User: The target is a gamma-butyrobetaine hydroxylase-like N-terminal domain-containing protein from Burkholderiaceae: MNAPEHVTIHAATERLSLTWRDGQTQWIDNATLRERCPCSTCRRLTHSGKAARIEPHLAIVDMQPMGYGVQIAFSDGHAQGIYPWDYLAGIA

The starting binder is a nanobody: QVQLVESGGGLVQPGGSLRLSCAASGRFASIDTINWVRQPPGKGLEWVSGISVSNDRTTYADSVEGRFTIIRDNDKKMVYLQMTSLKTEDTAVYYCAKGYRSRGVLILDYEGQGTQVTVSS

Where do they meet?

Model: The structures and binding outcomes here are all computed estimates, and none has been measured. Numbering runs sequentially along each chain, without an antibody scheme.

Binder residues Leu106 to Tyr110 lie along the target strand from Glu5 to His10, pairing with it through backbone hydrogen bonds. Binder Ser102, Arg103, Val105 and Ile107 gather around target Pro65 on another strand.

User: What would you anticipate from Tyr110→Phe in the binder?

Model: A decline in predicted binding. Tyr110 rests against target Thr8 and His10, hydrogen-bonds to His10 and pairs with the backbone of Ile9. Phenylalanine lacks only the hydroxyl, yet the variant has no reliable placement. A wholly nonpolar side chain may suit these polar neighbours poorly.

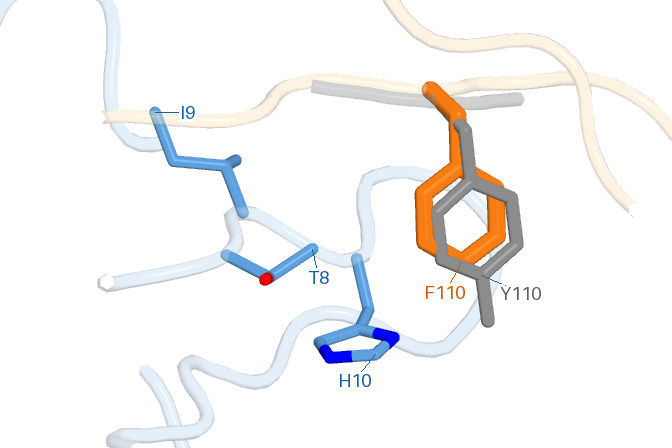
Tyr110→Phe beside target Thr8, Ile9 and His10, with the old side chain gray, the new one orange and target residues blue. In every panel, a dashed line is a polar contact in that particular model; the text counts only contacts that most of the models share.

User: Would you expect Ser102→Thr, Val105→Tyr and Ile107→Thr to loosen the binder's hold?

Model: Yes, the modelled hold loosens greatly. All three original residues touch target Pro65, and Ile107 also reaches Val7 and Met63. The new contacts are uncertain. Extra bulk at 105 or polarity at 107 could disturb this hydrophobic cluster, but neither swap is isolated.

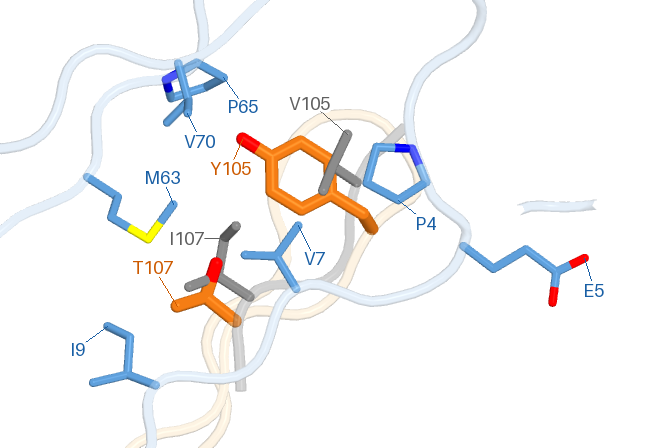
Val105→Tyr and Ile107→Thr near target Val7, Met63 and Pro65.

User: Do Leu108→Gly, Asp109→Ser and Tyr110→Gly reduce affinity?

Model: Yes, predicted affinity falls sharply. The original stretch covers target His6 through His10, and the altered binder cannot be placed with confidence. Glycine removes side-chain packing and makes the backbone more flexible, which may undermine strand pairing.

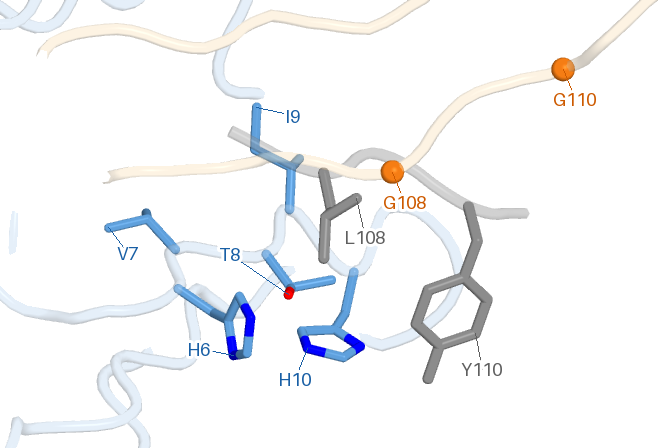
Leu108→Gly and Tyr110→Gly along target His6 to His10.

User: How does Ile107→Leu affect the bound state?

Model: It is predicted to be strongly destabilised. Ile107 nestles among target Val7, Met63 and Pro65, while leucine yields no dependable arrangement. The two have the same size and similar hydrophobicity, so the fit probably depends on where the side chain branches.

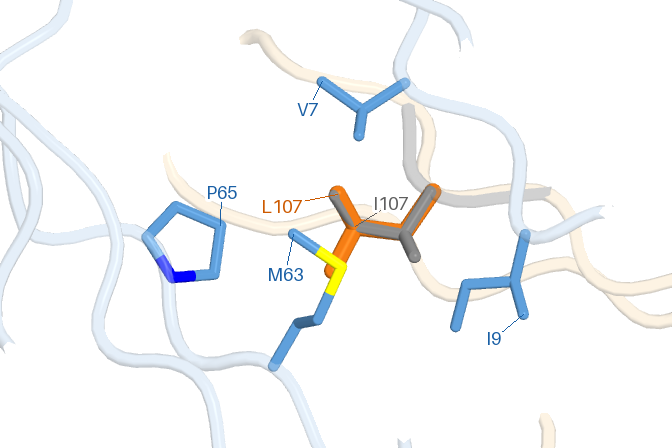
Ile107→Leu among target Val7, Ile9, Met63 and Pro65.

User: Characterise the effect of Asp56→Gly, Arg103→Lys and Val105→Ile.

Model: Neutral: computed binding is about the same, so the starting design remains the baseline. Neither residue at binder position 56 makes steady contact. Lys103 keeps arginine's contact with target Pro65 but loses Met66, while Ile105 keeps Pro65 and adds Ala3 and Trp85. These changes may offset each other, or each may matter little.

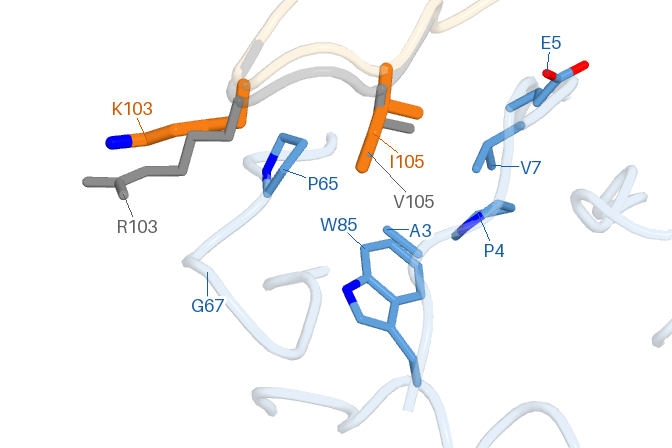
Val105→Ile and Arg103→Lys near target Ala3, Pro65 and Trp85.

User: Does Leu106→Val cost us anything?

Model: Yes, binding is expected to weaken. Leu106 lies against target His6 and pairs with the backbone of Glu5 and Val7. Valine's contacts are unresolved. It normally suits strands, so its shorter reach or its branching beside the backbone may be the difficulty.

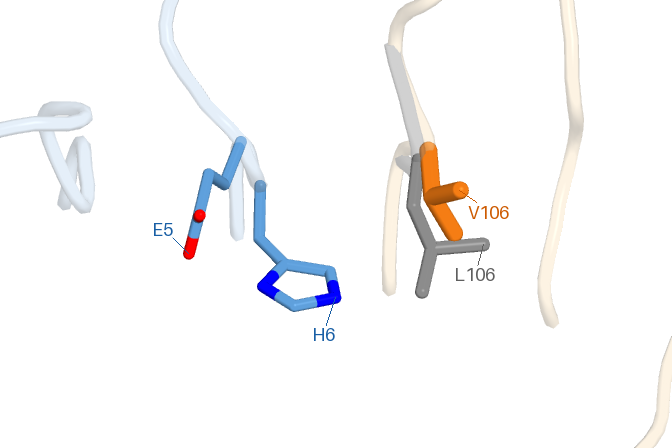
Leu106→Val beside target Glu5 and His6.

User: What outcome would you anticipate for Leu108→Gly alone?

Model: A large predicted decline. Leu108 sits against target His6 and Thr8 and forms backbone hydrogen bonds with Val7 and Ile9. Glycine could in principle keep those bonds, but no trustworthy complex emerges, suggesting that the side chain helps hold the pairing in place.

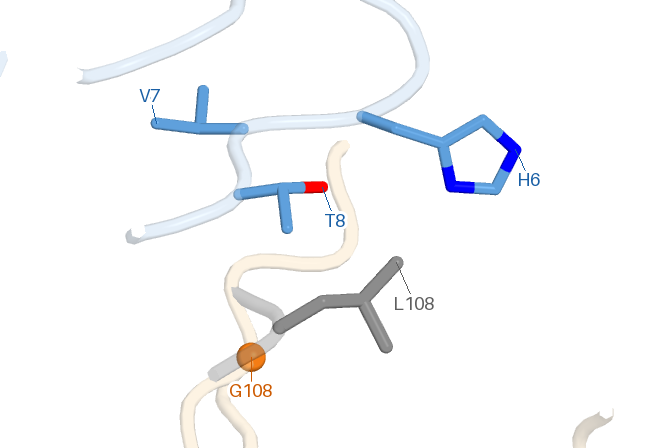
Leu108→Gly opposite target His6, Val7 and Thr8.

User: Would Ser102→Asn, Asp109→Pro and Tyr110→Phe loosen the hold?

Model: Yes, markedly, in the prediction. The original residues touch target Pro65 and Thr8 through His10, and the variant's position is unclear. Proline lacks a backbone amide hydrogen and often distorts strands, making it a suspect, though Phe110 is already unfavourable alone.

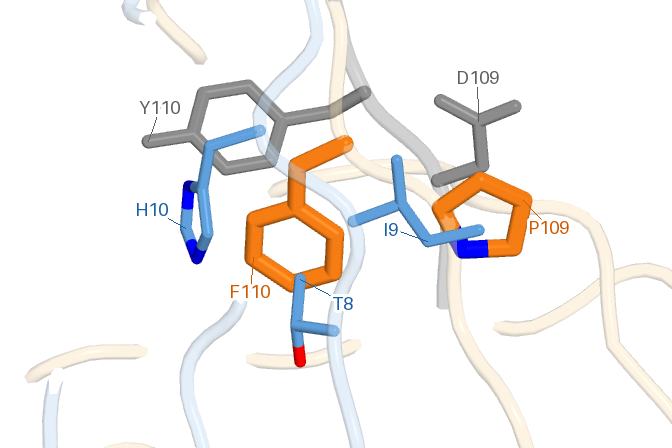
Tyr110→Phe and Asp109→Pro beside target Thr8, Ile9 and His10.

User: Do Ser102→Gly, Leu106→Glu and Tyr110→Trp lower affinity?

Model: Yes, computed affinity drops steeply. The baseline's contacts with target Pro65, His6 and His10 give way to an uncertain interface. Added flexibility, a charge in place of leucine and a larger ring could each contribute.

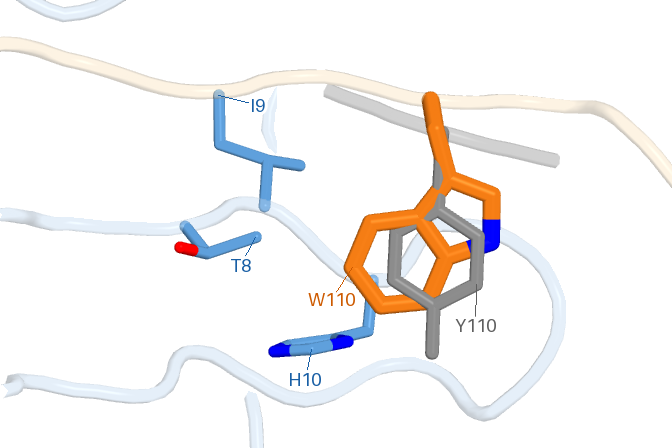
Tyr110→Trp beside target Thr8, Ile9 and His10.

User: How would you characterise the impact of Leu106→Ile on the bound state?

Model: The modelled complex is greatly destabilised. Leucine's packing against target His6 and its backbone pairing have no reliable counterpart in this variant. Isoleucine preserves size but, like valine, branches beside the backbone, which points to shape as the likely problem.

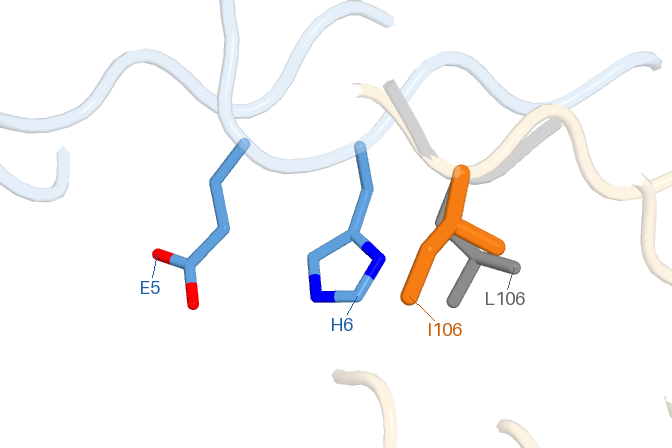
Leu106→Ile beside target Glu5 and His6.

User: What is the effect of Tyr100→His, Leu108→Phe and Asp109→Gly?

Model: Unfavourable: predicted binding suffers. Tyr100 hydrogen-bonds to the backbone of target Met63, while Leu108 and Asp109 contact His6 through Ile9. Histidine may fall short of Met63, or the other swaps may disturb the strand. Without a dependable structure, the cause stays open.

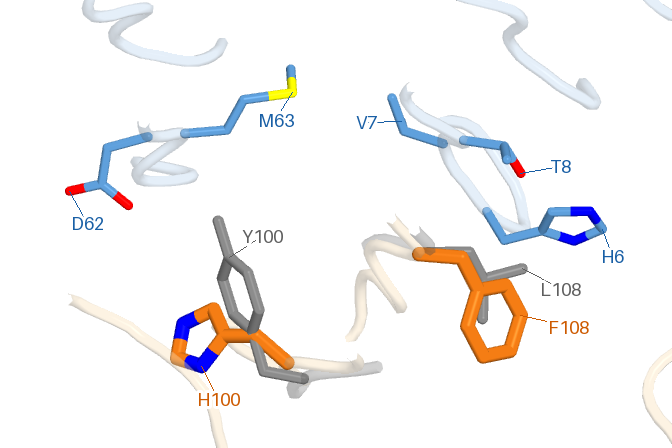
Leu108→Phe and Tyr100→His near target His6, Thr8 and Met63.

User: Is there a cost to Tyr100→Glu, Val105→Ile and Leu106→Ile?

Model: Yes, a heavy loss of expected binding. The original residues engage target Met63, Pro65 and Glu5 through Val7, and their replacements cannot be located reliably. Ile106 alone does comparable harm, so this says little about Glu100.

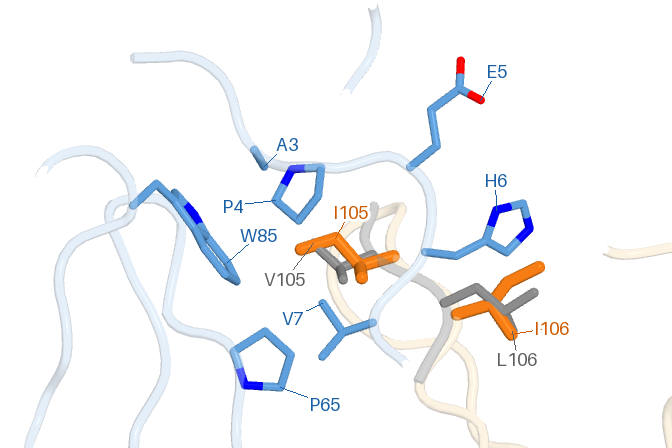
Val105→Ile and Leu106→Ile near target His6, Pro65 and Trp85.

User: What would you anticipate from Ser102→Val, Arg103→Lys and Asp109→Arg?

Model: A large predicted improvement, and this variant becomes the baseline. Val102 and Lys103 still touch target Pro65, though the Met66 contact goes. Arg109 keeps the packing against target Ile9 and adds a hydrogen bond to the backbone of Ile60. Binder Tyr110 also gains backbone pairing with target Ala11.

Arginine's long, hydrogen-donating side chain plausibly reaches a carbonyl that aspartate cannot use, and valine may suit the nonpolar proline ring better than serine. The swaps arrive together, so none takes sole credit.

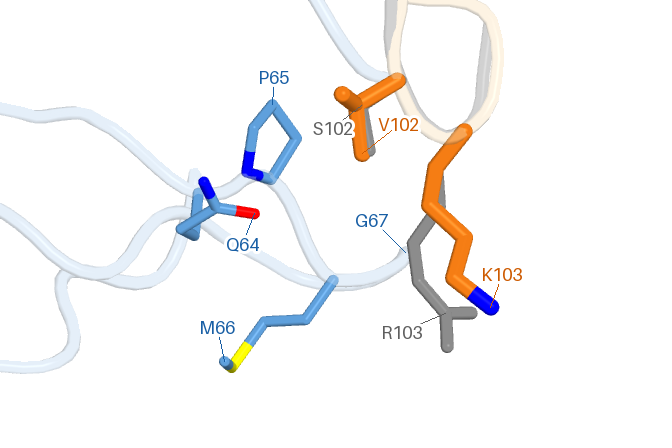
Arg103→Lys and Ser102→Val near target Gln64, Pro65 and Met66.

User: Would you expect Val105→Ser to loosen this baseline's hold?

Model: Yes, the computed hold is far looser. Val105 leans on target Pro65, whereas serine leaves the binder's placement in doubt. A small polar group probably cannot replace that hydrophobic contact.

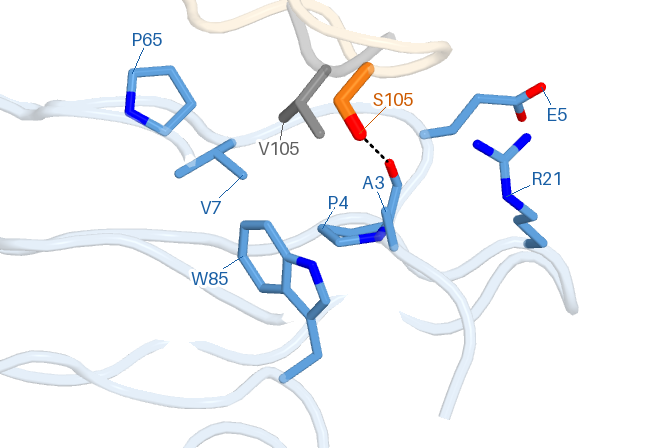
Val105→Ser near target Val7, Pro65 and Trp85.

User: Does Tyr110→Ser reduce affinity?

Model: No, it raises predicted affinity, and the swap joins the baseline. Ser110 keeps the backbone bonds to target Ile9 and Ala11 but gives up tyrosine's packing against Thr8 and His10 and its hydrogen bond to His10. Binder Leu106 also loses its bond to target Glu5, and binder Glu111 its contact with Ala11.

These losses do not explain the gain. Perhaps a small polar residue suffices where the backbone does the work, although the phenylalanine comparison comes from a different baseline.

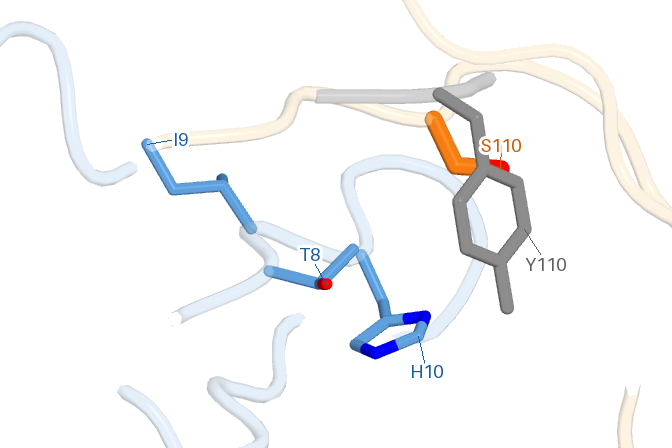
Tyr110→Ser beside target Thr8, Ile9 and His10.

User: How do Val102→Ala, Val105→Ile and Arg109→Asp affect the bound state?

Model: It is destabilised in the prediction, so the baseline stays. Ala102 still touches target Pro65. Val105 meets Pro65 and Trp85 in this baseline, while Ile105 keeps Trp85 and trades Pro65 for Ala3. Asp109 loses the bond to target Ile60 and only grazes Ile9, though binder Leu106 regains its bond to Glu5. This supports a role for Arg109 without isolating it.

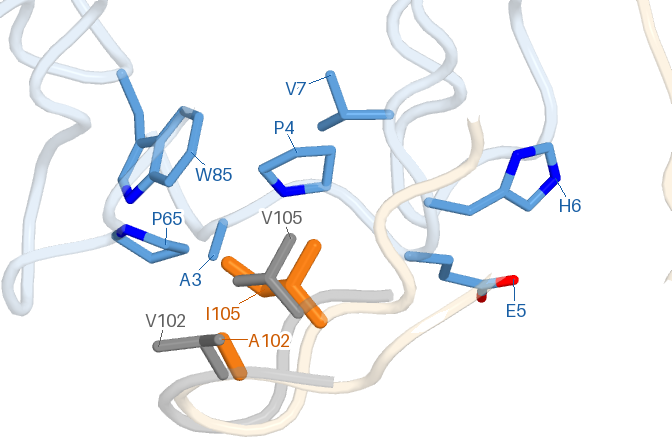
Val105→Ile and Val102→Ala near target Ala3, Pro65 and Trp85.

User: Which design is best overall, and what does this target want?

Model: The best carries Ser102→Val, Arg103→Lys, Asp109→Arg and Tyr110→Ser. Its interface is confidently modelled, and it is predicted to bind far better than the start: QVQLVESGGGLVQPGGSLRLSCAASGRFASIDTINWVRQPPGKGLEWVSGISVSNDRTTYADSVEGRFTIIRDNDKKMVYLQMTSLKTEDTAVYYCAKGYRVKGVLILRSEGQGTQVTVSS

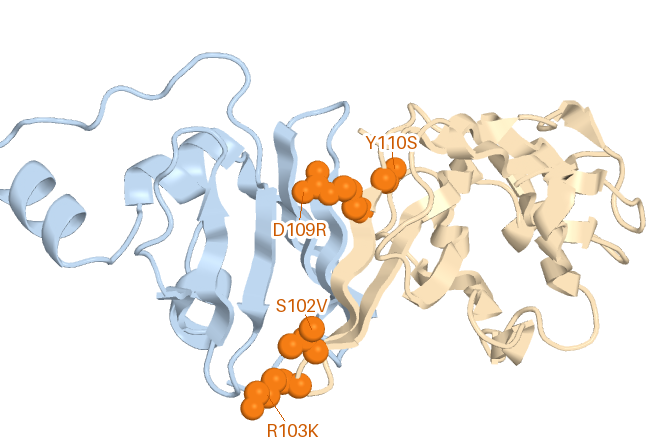
The final complex, with the target pale blue, the binder pale orange and side chains that differ from the start as orange spheres.

The predictions favour a binder strand whose positions 106, 108 and 110 pair with the backbone of target Val7, Ile9 and Ala11, with leucines at 106 and 108 covering target His6 and Thr8. Around target Pro65, they favour hydrophobic Val102, Val105 and Ile107. Binder Tyr100 and Arg109 supply long hydrogen-bonding side chains that reach the target backbone at Met63 and Ile60, though the evidence for positions 100, 102 and 109 comes from combined swaps. With Arg109 present, small polar serine is preferred at 110.

They argue against branching beside the backbone at binder position 106, leucine at 107, glycine at 108, serine at 105 and phenylalanine at 110. Along this strand, side-chain shape appears to matter even when hydrophobicity is preserved.